The target was TusB, a subunit of a bacterial sulfurtransferase complex, and the binder was a 94-residue minibinder.

Target sequence: MLYLLGDKIIGSVGVSYAQMDAEAIVVLIKDGVFLDIEAFQDKKIYAMDEDVKRRGMEGRLKDKAEIIGYDKLVDLILENKVVNFV

Starting binder: SPAADFYKFAAELQDQLAAEYSEKTGKNYVPDSGFIFNFVDDNGILHLKVTARIVAKENDKPIGDEIVRIIILTMDLKTLEETVEYGDIETVHN

Co-folded model of the target and the binder:
């Protein structure tokens, strides 16, 4: 499943669900880029470039998430079942 | 791609609302805690529900009204037909 984590509060619930899913793919959008992702570094993690840049999170996410554009985001949304934590 | 451009348009709606309200009011409205709920249905329709939240700030501190608007967008991924439905603007006074 694709877990869209879109803020610090609802997204924290999404972190918990993604940790229990062995096939989880995680996408950080909007304020979700601030989430503490140390606990699930065994998962594939993406983050939206524009959201990362406008929040100054490039340095913190560089080696922890793959930074993506909208073309890749839409590909992921089309290829997976999506759960929104926004 | 058309779907990627459409998603980008949806993601920018919060910024557009902030710019509109800043011009109208003379206050510095900025995006705050907005989000996009998204879903692709069984008919291949992309649905985007944008919750556009903006707040007036002075010296990086909130100074009053929060403005919220829900915008519902769809794209048929086969035909590329689009819909955009702008909801009512709601004002939250502090």
């Amino acid at each position: 499943m694709l877990y869209l984590l879109g803020d610090k509060i609802i997204g924290s619930v999404g972190v918990s669900y993604a940790q229990m899913d062995a096939e989880a793919i995680v996408v950080l959008i909007k304020d979700g880029v601030f989430l503490d992702i140390e606990a699930f570094q065994d998962k594939k993690i993406y983050a939206m470039d524009e959201d990362v840049k406008r929040r100054g999170m490039e340095g913190r996410l560089k080696d922890k998430a793959e930074i993506i554009g909208y073309d890749k985001l839409v590909d992921l949304i089309l290829e997976n079942k999506v759960v929104n934590f926004v | 791609s058309p779907a990627a451009d459409f998603y980008k348009f949806a993601a920018e709606l919060q910024d557009q609302l902030a710019a509109e309200y800043s011009e109208k009011t003379g206050k510095n409205y900025v995006p705050d805690s907005g989000f996009i709920f998204n879903f692709v249905d069984d008919n291949g329709i992309l649905h985007l529900k944008v919750t556009a939240r903006i707040v007036a700030k002075e010296n990086d501190k909130p100074i009053g009204d929060e403005i919220v608007r829900i915008i519902i967008l769809t794209m048929d991924l086969k035909t590329l037909e689009e819909t955009v439905e702008y909801g009512d603007i709601e004002t939250v006074h502090n």

The site on TusB combined helical residues (D31, R54, Y70, D71, L73, V74, I77, L78), strand residues (L4, I29, V82, N84) and loop residues (G6, K30, V86). All structures and effects described here were predicted by a model, and none was tested in an experiment.

In the starting design, binder S1 hydrogen-bonded to target D71. Along the binder's first helix, A4, Y7, K8 and A11 gathered around target Y70, while D15 formed a salt bridge with target R54. Binder residues 35 to 38, in the second strand, lay against target K30, N84 and V86. Each round edited the best design so far, called the parent.

## Round 1: position 37

By the model's reckoning, the variant with F to N at position 37 was about as good a binder as the parent. The phenylalanine had rested against target N84 and V86, whereas asparagine reached only N84. The ring's contact with V86 therefore seemed to contribute little. The parent was retained.

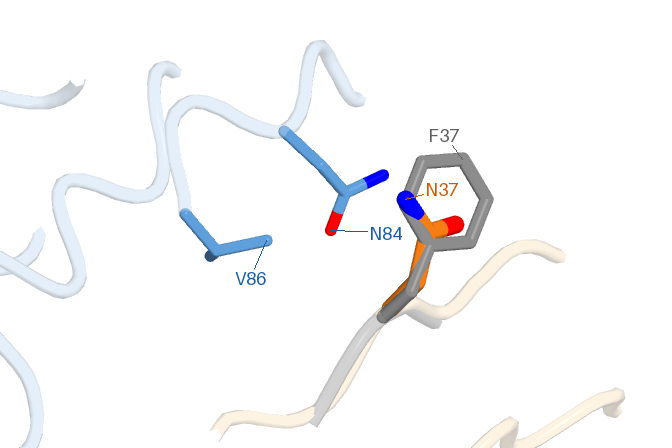
F to N at position 37 beside target N84 and V86, with the old side chain gray, the new one orange and target residues blue. Only one of the repeated predictions is pictured each time, with dashes for its possible hydrogen bonds; the text counts only contacts that most of the models share.

## Round 2: positions 7 and 37

Following Y to M at position 7 and F to N at position 37, predicted binding was greatly reduced. Binder Y7 had nestled against target Y70, L73, V74 and I77, and the variant could not be placed reliably. Since the asparagine alone had been neutral, suspicion fell on methionine, a flexible substitute for a broad aromatic ring.

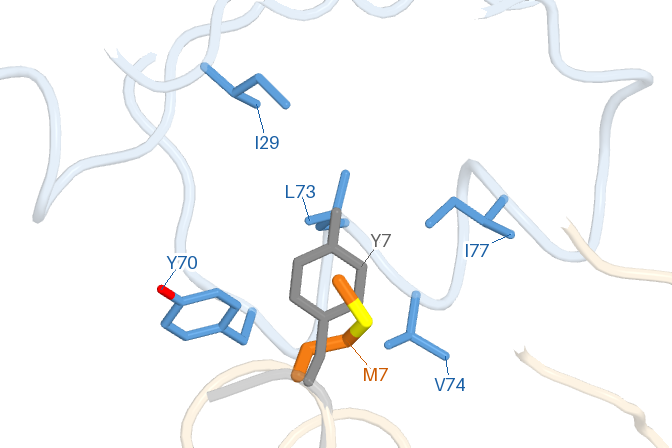
Y to M at position 7, with target Y70, L73, V74 and I77.

## Round 3: positions 4 and 34

Consider A to W at position 4 with G to S at position 34. Relative to the parent, predicted affinity was sharply lowered, and no dependable complex emerged. Binder A4 had fitted against target Y70 and D71, while loop residue G34 only grazed target K30. Tryptophan may have been too bulky, or the loop may have needed glycine's flexibility.

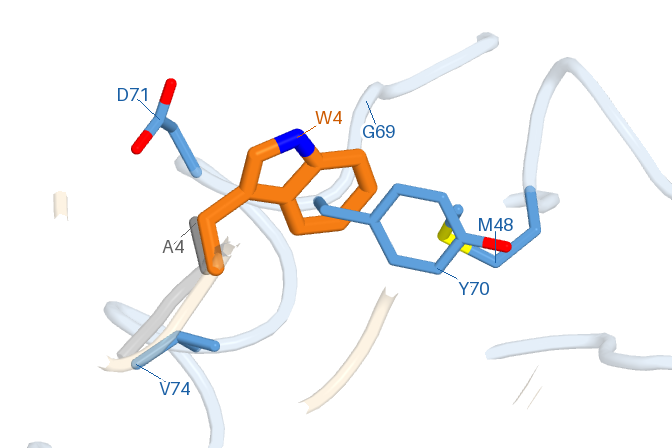
A to W at position 4, overlaid on the parent's pose, near target Y70, D71 and V74.

## Round 4: position 38

The variant with N to V at position 38 was predicted to bind far less avidly than the parent. The asparagine had hydrogen-bonded to target N84 through both backbone and side chain. With valine, the binder's placement was uncertain. Its nonpolar side chain branches close to the backbone and may have fitted poorly where the two strands met.

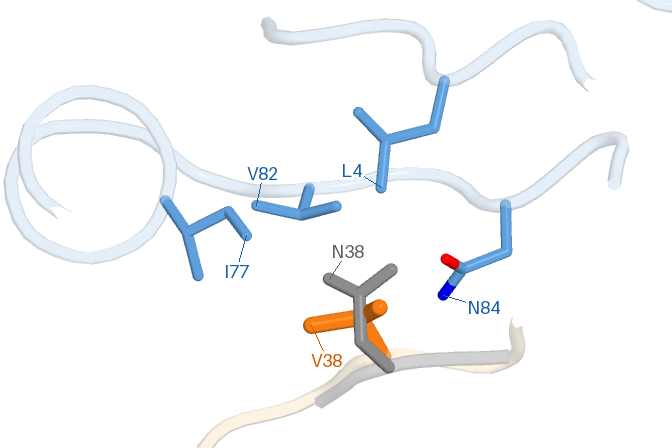
N to V at position 38, with target L4, I77, V82 and N84.

## Round 5: position 1

In this model, S to A at position 1 appeared to leave the binder much worse at binding, with no trustworthy bound arrangement. Serine had engaged target D71 through backbone and side-chain hydrogen bonds. Alanine lacks the hydroxyl, which may have helped secure the start of the helix in this parent.

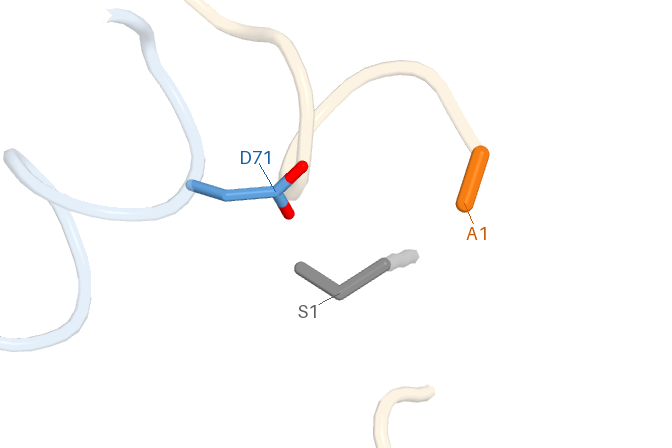
S to A at position 1, overlaid on the parent's pose, beside target D71.

## Round 6: positions 4 and 38

With A to R at position 4 and N to A at position 38, the model reckoned the binder far weaker than the parent and could not settle on a complex. A long, charged side chain replaced the methyl facing target Y70 and D71, and the amide bonded to target N84 was removed. Either edit could have been responsible.

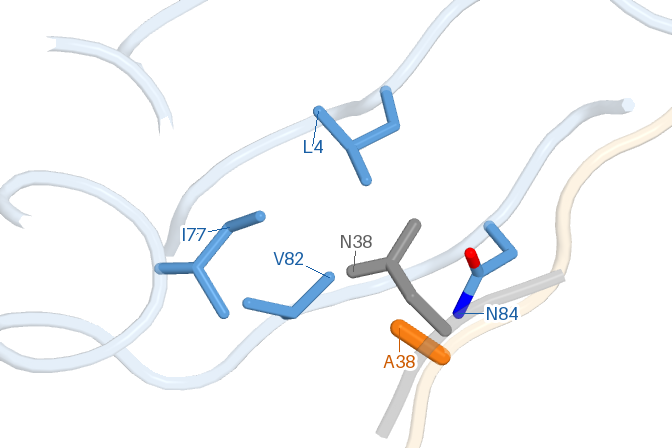
N to A at position 38, overlaid on the parent's pose, near target L4, I77, V82 and N84.

## Round 7: position 35

Following F to S at position 35, predicted binding was greatly enhanced, and the variant became the parent. Both residues touched target V86 from the second strand, and binder D15 now sat near the like-charged target E50, so the contacts did not explain the gain. A small polar residue may simply have been easier to accommodate than a phenyl ring.

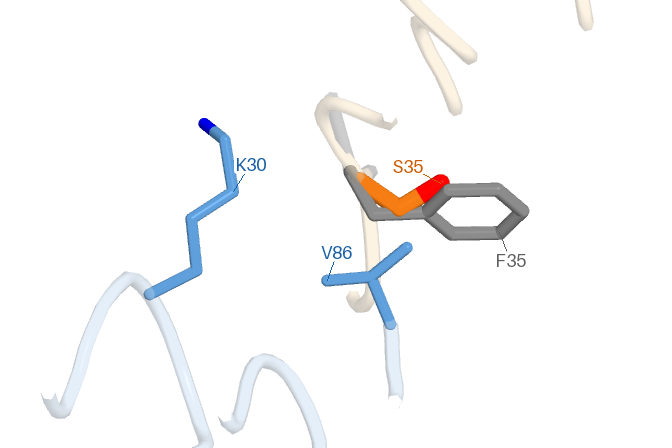
F to S at position 35, with target K30 and V86.

## Round 8: position 14

Consider Q to E at position 14. Computed affinity was raised relative to the parent, and the edit was carried forward. On the first helix, glutamine's hydrogen bond to target K30 became a salt bridge, plausibly adding charge attraction at the same reach. Binder D15 also ceased to lie close to target E50.

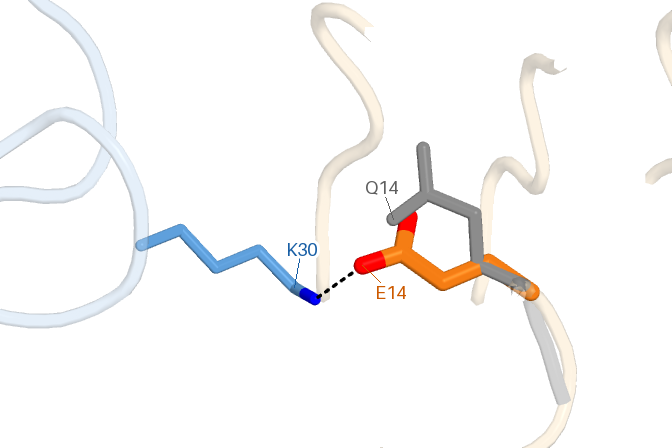
Q to E at position 14, beside target K30.

## Round 9: positions 1 and 37

The variant with S to N at position 1 and F to Q at position 37 was expected to bind less avidly than the parent. Binder N1 kept a side-chain hydrogen bond to target D71 but lost the backbone one. Q37 still met target N84 and V86, although its neighbour I36 left target K30. Neither edit could be singled out.

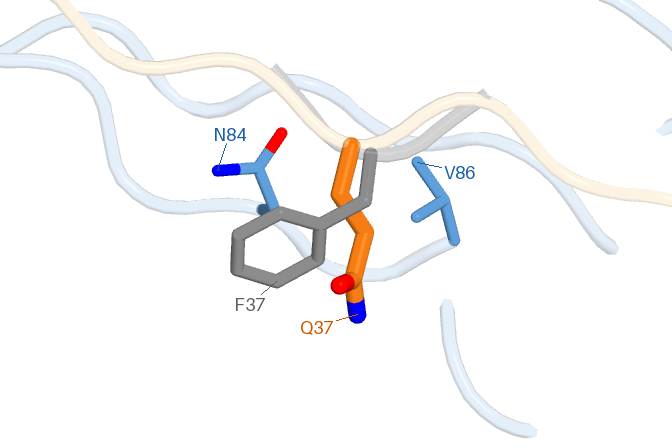
F to Q at position 37, with target N84 and V86.

## Round 10: position 14

In this model, E to L at position 14 appeared to make binding much worse. The salt bridge with target K30 vanished, and leucine found no lasting partner. A hydrocarbon side chain can neither pair with nor hydrogen-bond to lysine's charged tip, which probably explained the loss.

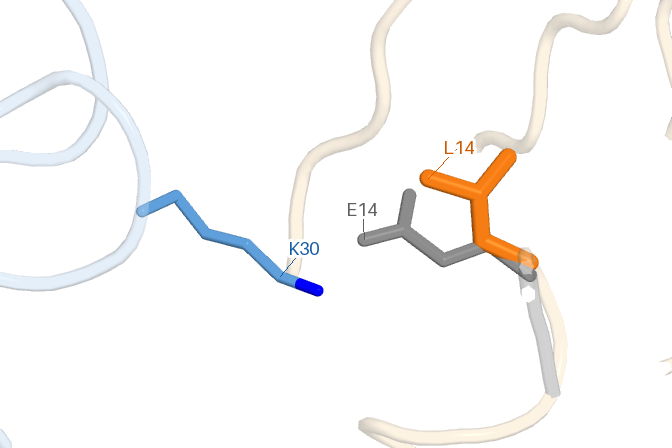
E to L at position 14, beside target K30.

## Round 11: position 7

By the model's reckoning, Y to F at position 7 gave a weaker binder than the parent. The ring stayed against target Y70, L73 and I77 but no longer reached V74, which binder A3 now touched. Tyrosine's hydroxyl apparently helped cover this helical patch.

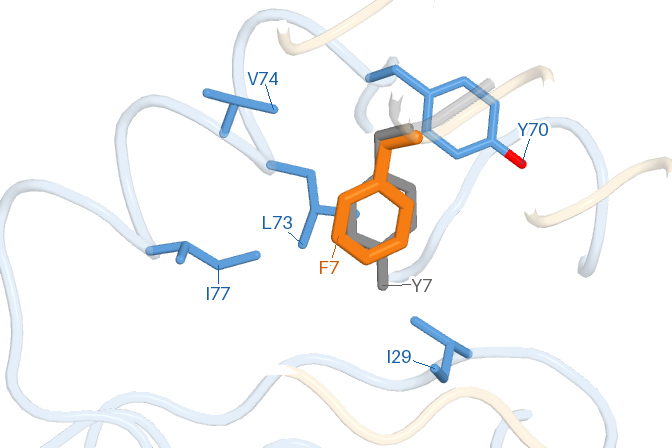
Y to F at position 7, with target Y70, L73, V74 and I77.

## Round 12: positions 7 and 33

Following Y to F at position 7 and S to A at position 33, modelled binding was greatly reduced. Contact with target V74 again passed from binder position 7 to A3. Loop position 33 only brushed target D31, before and after. The steeper fall than with phenylalanine alone implicated the alanine, though the contacts offered no reason.

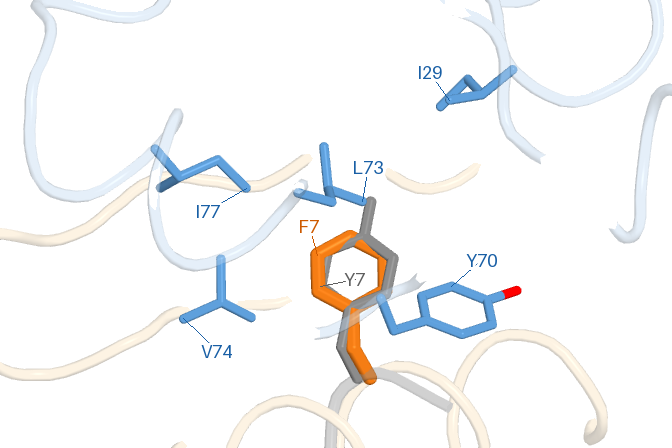
Y to F at position 7, among target I29, Y70, L73, V74 and I77.

## Round 13: positions 12 and 14

Consider E to D at position 12 with E to R at position 14. Predicted affinity fell far below the parent's, and the bound geometry became unreliable. Aspartate preserved the negative charge that had lain near target E50, while arginine reversed the charge paired with target K30. Repulsion from K30 was a plausible cause, but the edits were not separated.

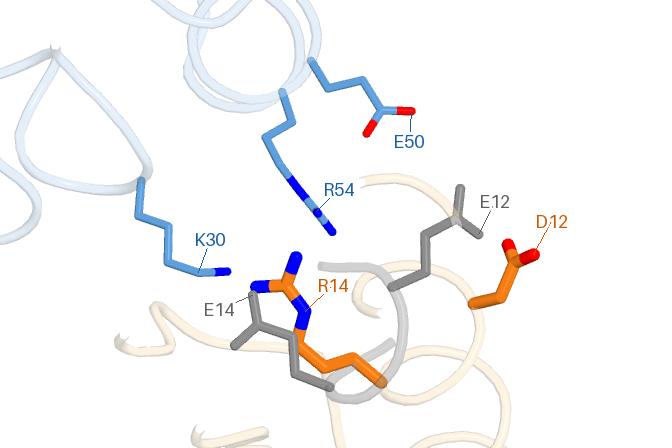
E to D at position 12 and E to R at position 14, overlaid on the parent's pose, with target K30, E50 and R54.

## Round 14: position 4

The variant with A to Q at position 4 was predicted to bind far less avidly than the parent, and it had no convincing placement. Alanine had sat snugly against target Y70 and D71. Together with the tryptophan and arginine variants, this single edit suggested that there was little room for a larger side chain.

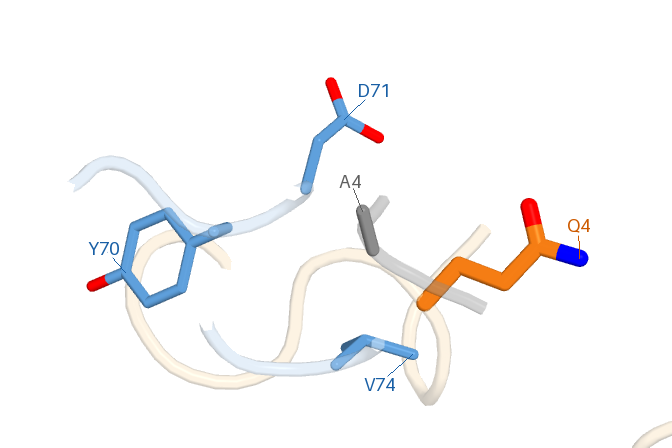
A to Q at position 4, overlaid on the parent's pose, near target Y70, D71 and V74.

## Round 15: positions 7 and 32

In this model, Y to L at position 7 with D to S at position 32 appeared to leave a much poorer binder. Leucine kept target Y70, L73 and V74 but missed I77. Loop position 32, previously without a steady partner, skimmed target K30.

The binder also shifted. Its A3 met target V74, and its S33 reached target V86 and hydrogen-bonded to the backbone of target G6. Meanwhile binder A11, S35 and I36 parted from target Y70, V86 and K30, respectively. The new contacts apparently did not compensate.

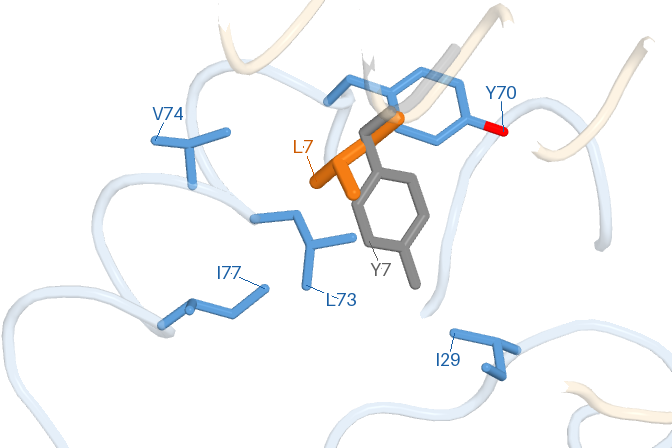
Y to L at position 7, with target Y70, L73, V74 and I77.

## Round 16: position 8

With K to Y at position 8, the model reckoned the binder weaker than the parent. Lysine had leaned on target Y70 from the first helix. Tyrosine kept that contact and added target E50, while binder A3 gained target V74. Losing a positive charge near the acidic E50 may have outweighed the extra packing.

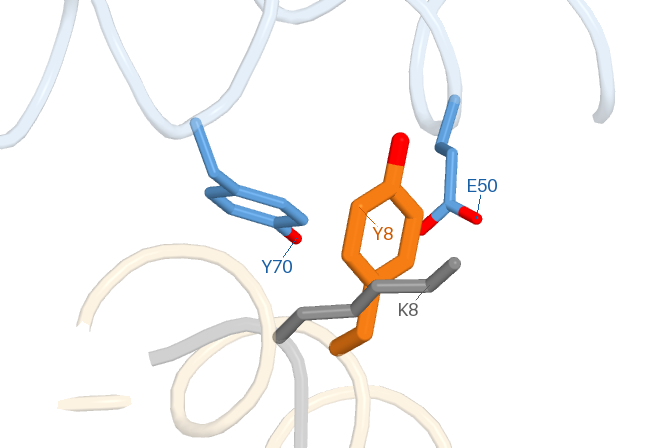
K to Y at position 8, with target E50 and Y70.

## Round 17: positions 12 and 38

Following E to S at position 12 and N to A at position 38, predicted binding was enhanced, and both edits were kept. Serine made no persistent contact but removed a negative charge near target E50. Alanine gave up the packing that asparagine made with target L4 in this parent, yet preserved the backbone hydrogen bond to target N84.

Elsewhere, binder A4 gained target V74, and binder S1 lost its side-chain bond to target D71. Relief of repulsion could have explained the gain, although neither edit was tried alone.

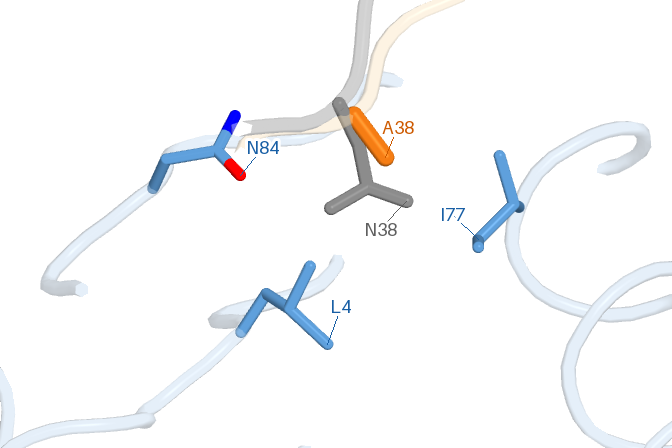
N to A at position 38, with target L4, I77 and N84.

## Round 18: position 38

Consider A to Y at position 38. Relative to the new parent, computed affinity was sharply lowered. Tyrosine retained the backbone bond to target N84, pressed against target I77 and V82, and hydrogen-bonded to the I77 backbone. However, the binder's own loop residue L77 lost touch with target L78, suggesting that the large ring disturbed the surrounding fit.

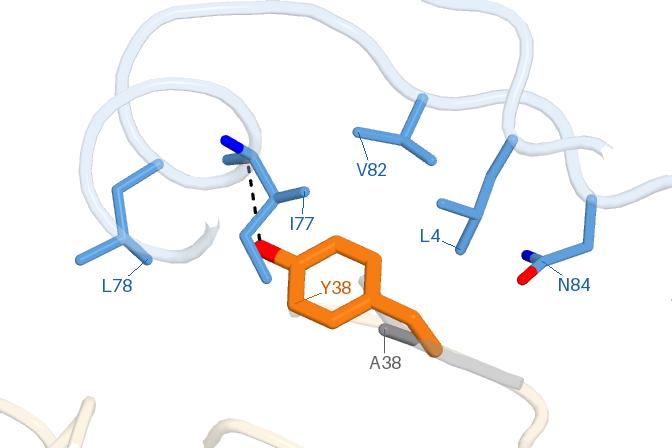
A to Y at position 38, with target I77, L78, V82 and N84.

## Round 19: positions 3 and 14

The variant with A to K at position 3 and E to D at position 14 was expected to bind about as well as the parent, which was retained. Alanine had scarcely reached target V74, whereas lysine lay against target L78. The shorter aspartate maintained the salt bridge with target K30.

Binder A38 and L46 gained target I77 and L78, respectively, while binder A4 and V40 lost target V74 and L78. Binder S1 switched from a backbone to a side-chain bond with target D71. These exchanges may have roughly cancelled.

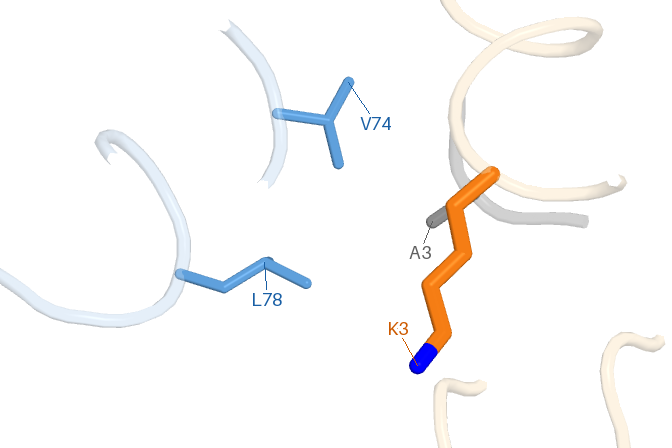
A to K at position 3, with target V74 and L78.

## The final design and the target's preferences

The best design came from round 17 and was predicted to bind far better than the start. It carried E to S at position 12, Q to E at position 14, F to S at position 35 and N to A at position 38, and its interface was modelled with confidence.

Final binder: SPAADFYKFAASLEDQLAAEYSEKTGKNYVPDSGSIFAFVDDNGILHLKVTARIVAKENDKPIGDEIVRIIILTMDLKTLEETVEYGDIETVHN

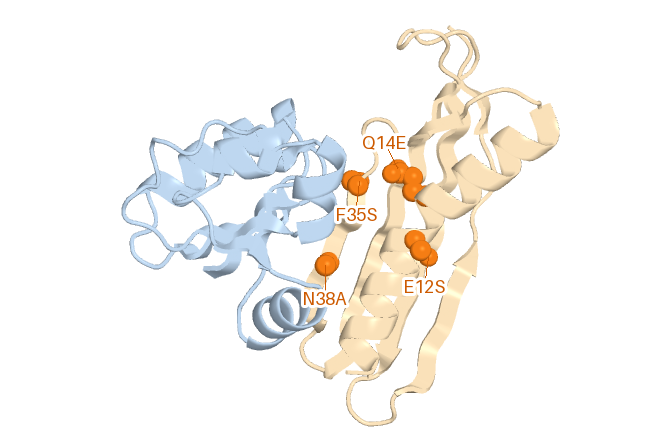
The whole final complex, with the target pale blue, the binder pale orange and side chains that differ from the start as orange spheres.

On the binder's first helix, the predictions favored a small A4 against target Y70, D71 and V74, and tyrosine at position 7 across target Y70, L73, V74 and I77. Binder K8 and A11 completed the packing around Y70, with serine preferred at position 1 beside target D71. An acidic residue at position 14 suited target K30, and binder D15 paired with target R54. A neutral position 12 near target E50 was favored, at least alongside A38.

On the second strand, the predictions favored serine over phenylalanine at position 35, and a compact residue at position 38 with its backbone bonded to target N84. Position 37 tolerated asparagine in the starting design. Binder I36 met target K30, and binder V40 and L77 covered target L78, though these were never edited.

The predictions argued against enlarging position 4, replacing Y7, putting leucine or probably a positive charge at position 14, and using valine or tyrosine at position 38. Added contact was not enough, since tyrosines at positions 8 and 38 each touched more of the target yet lowered predicted affinity.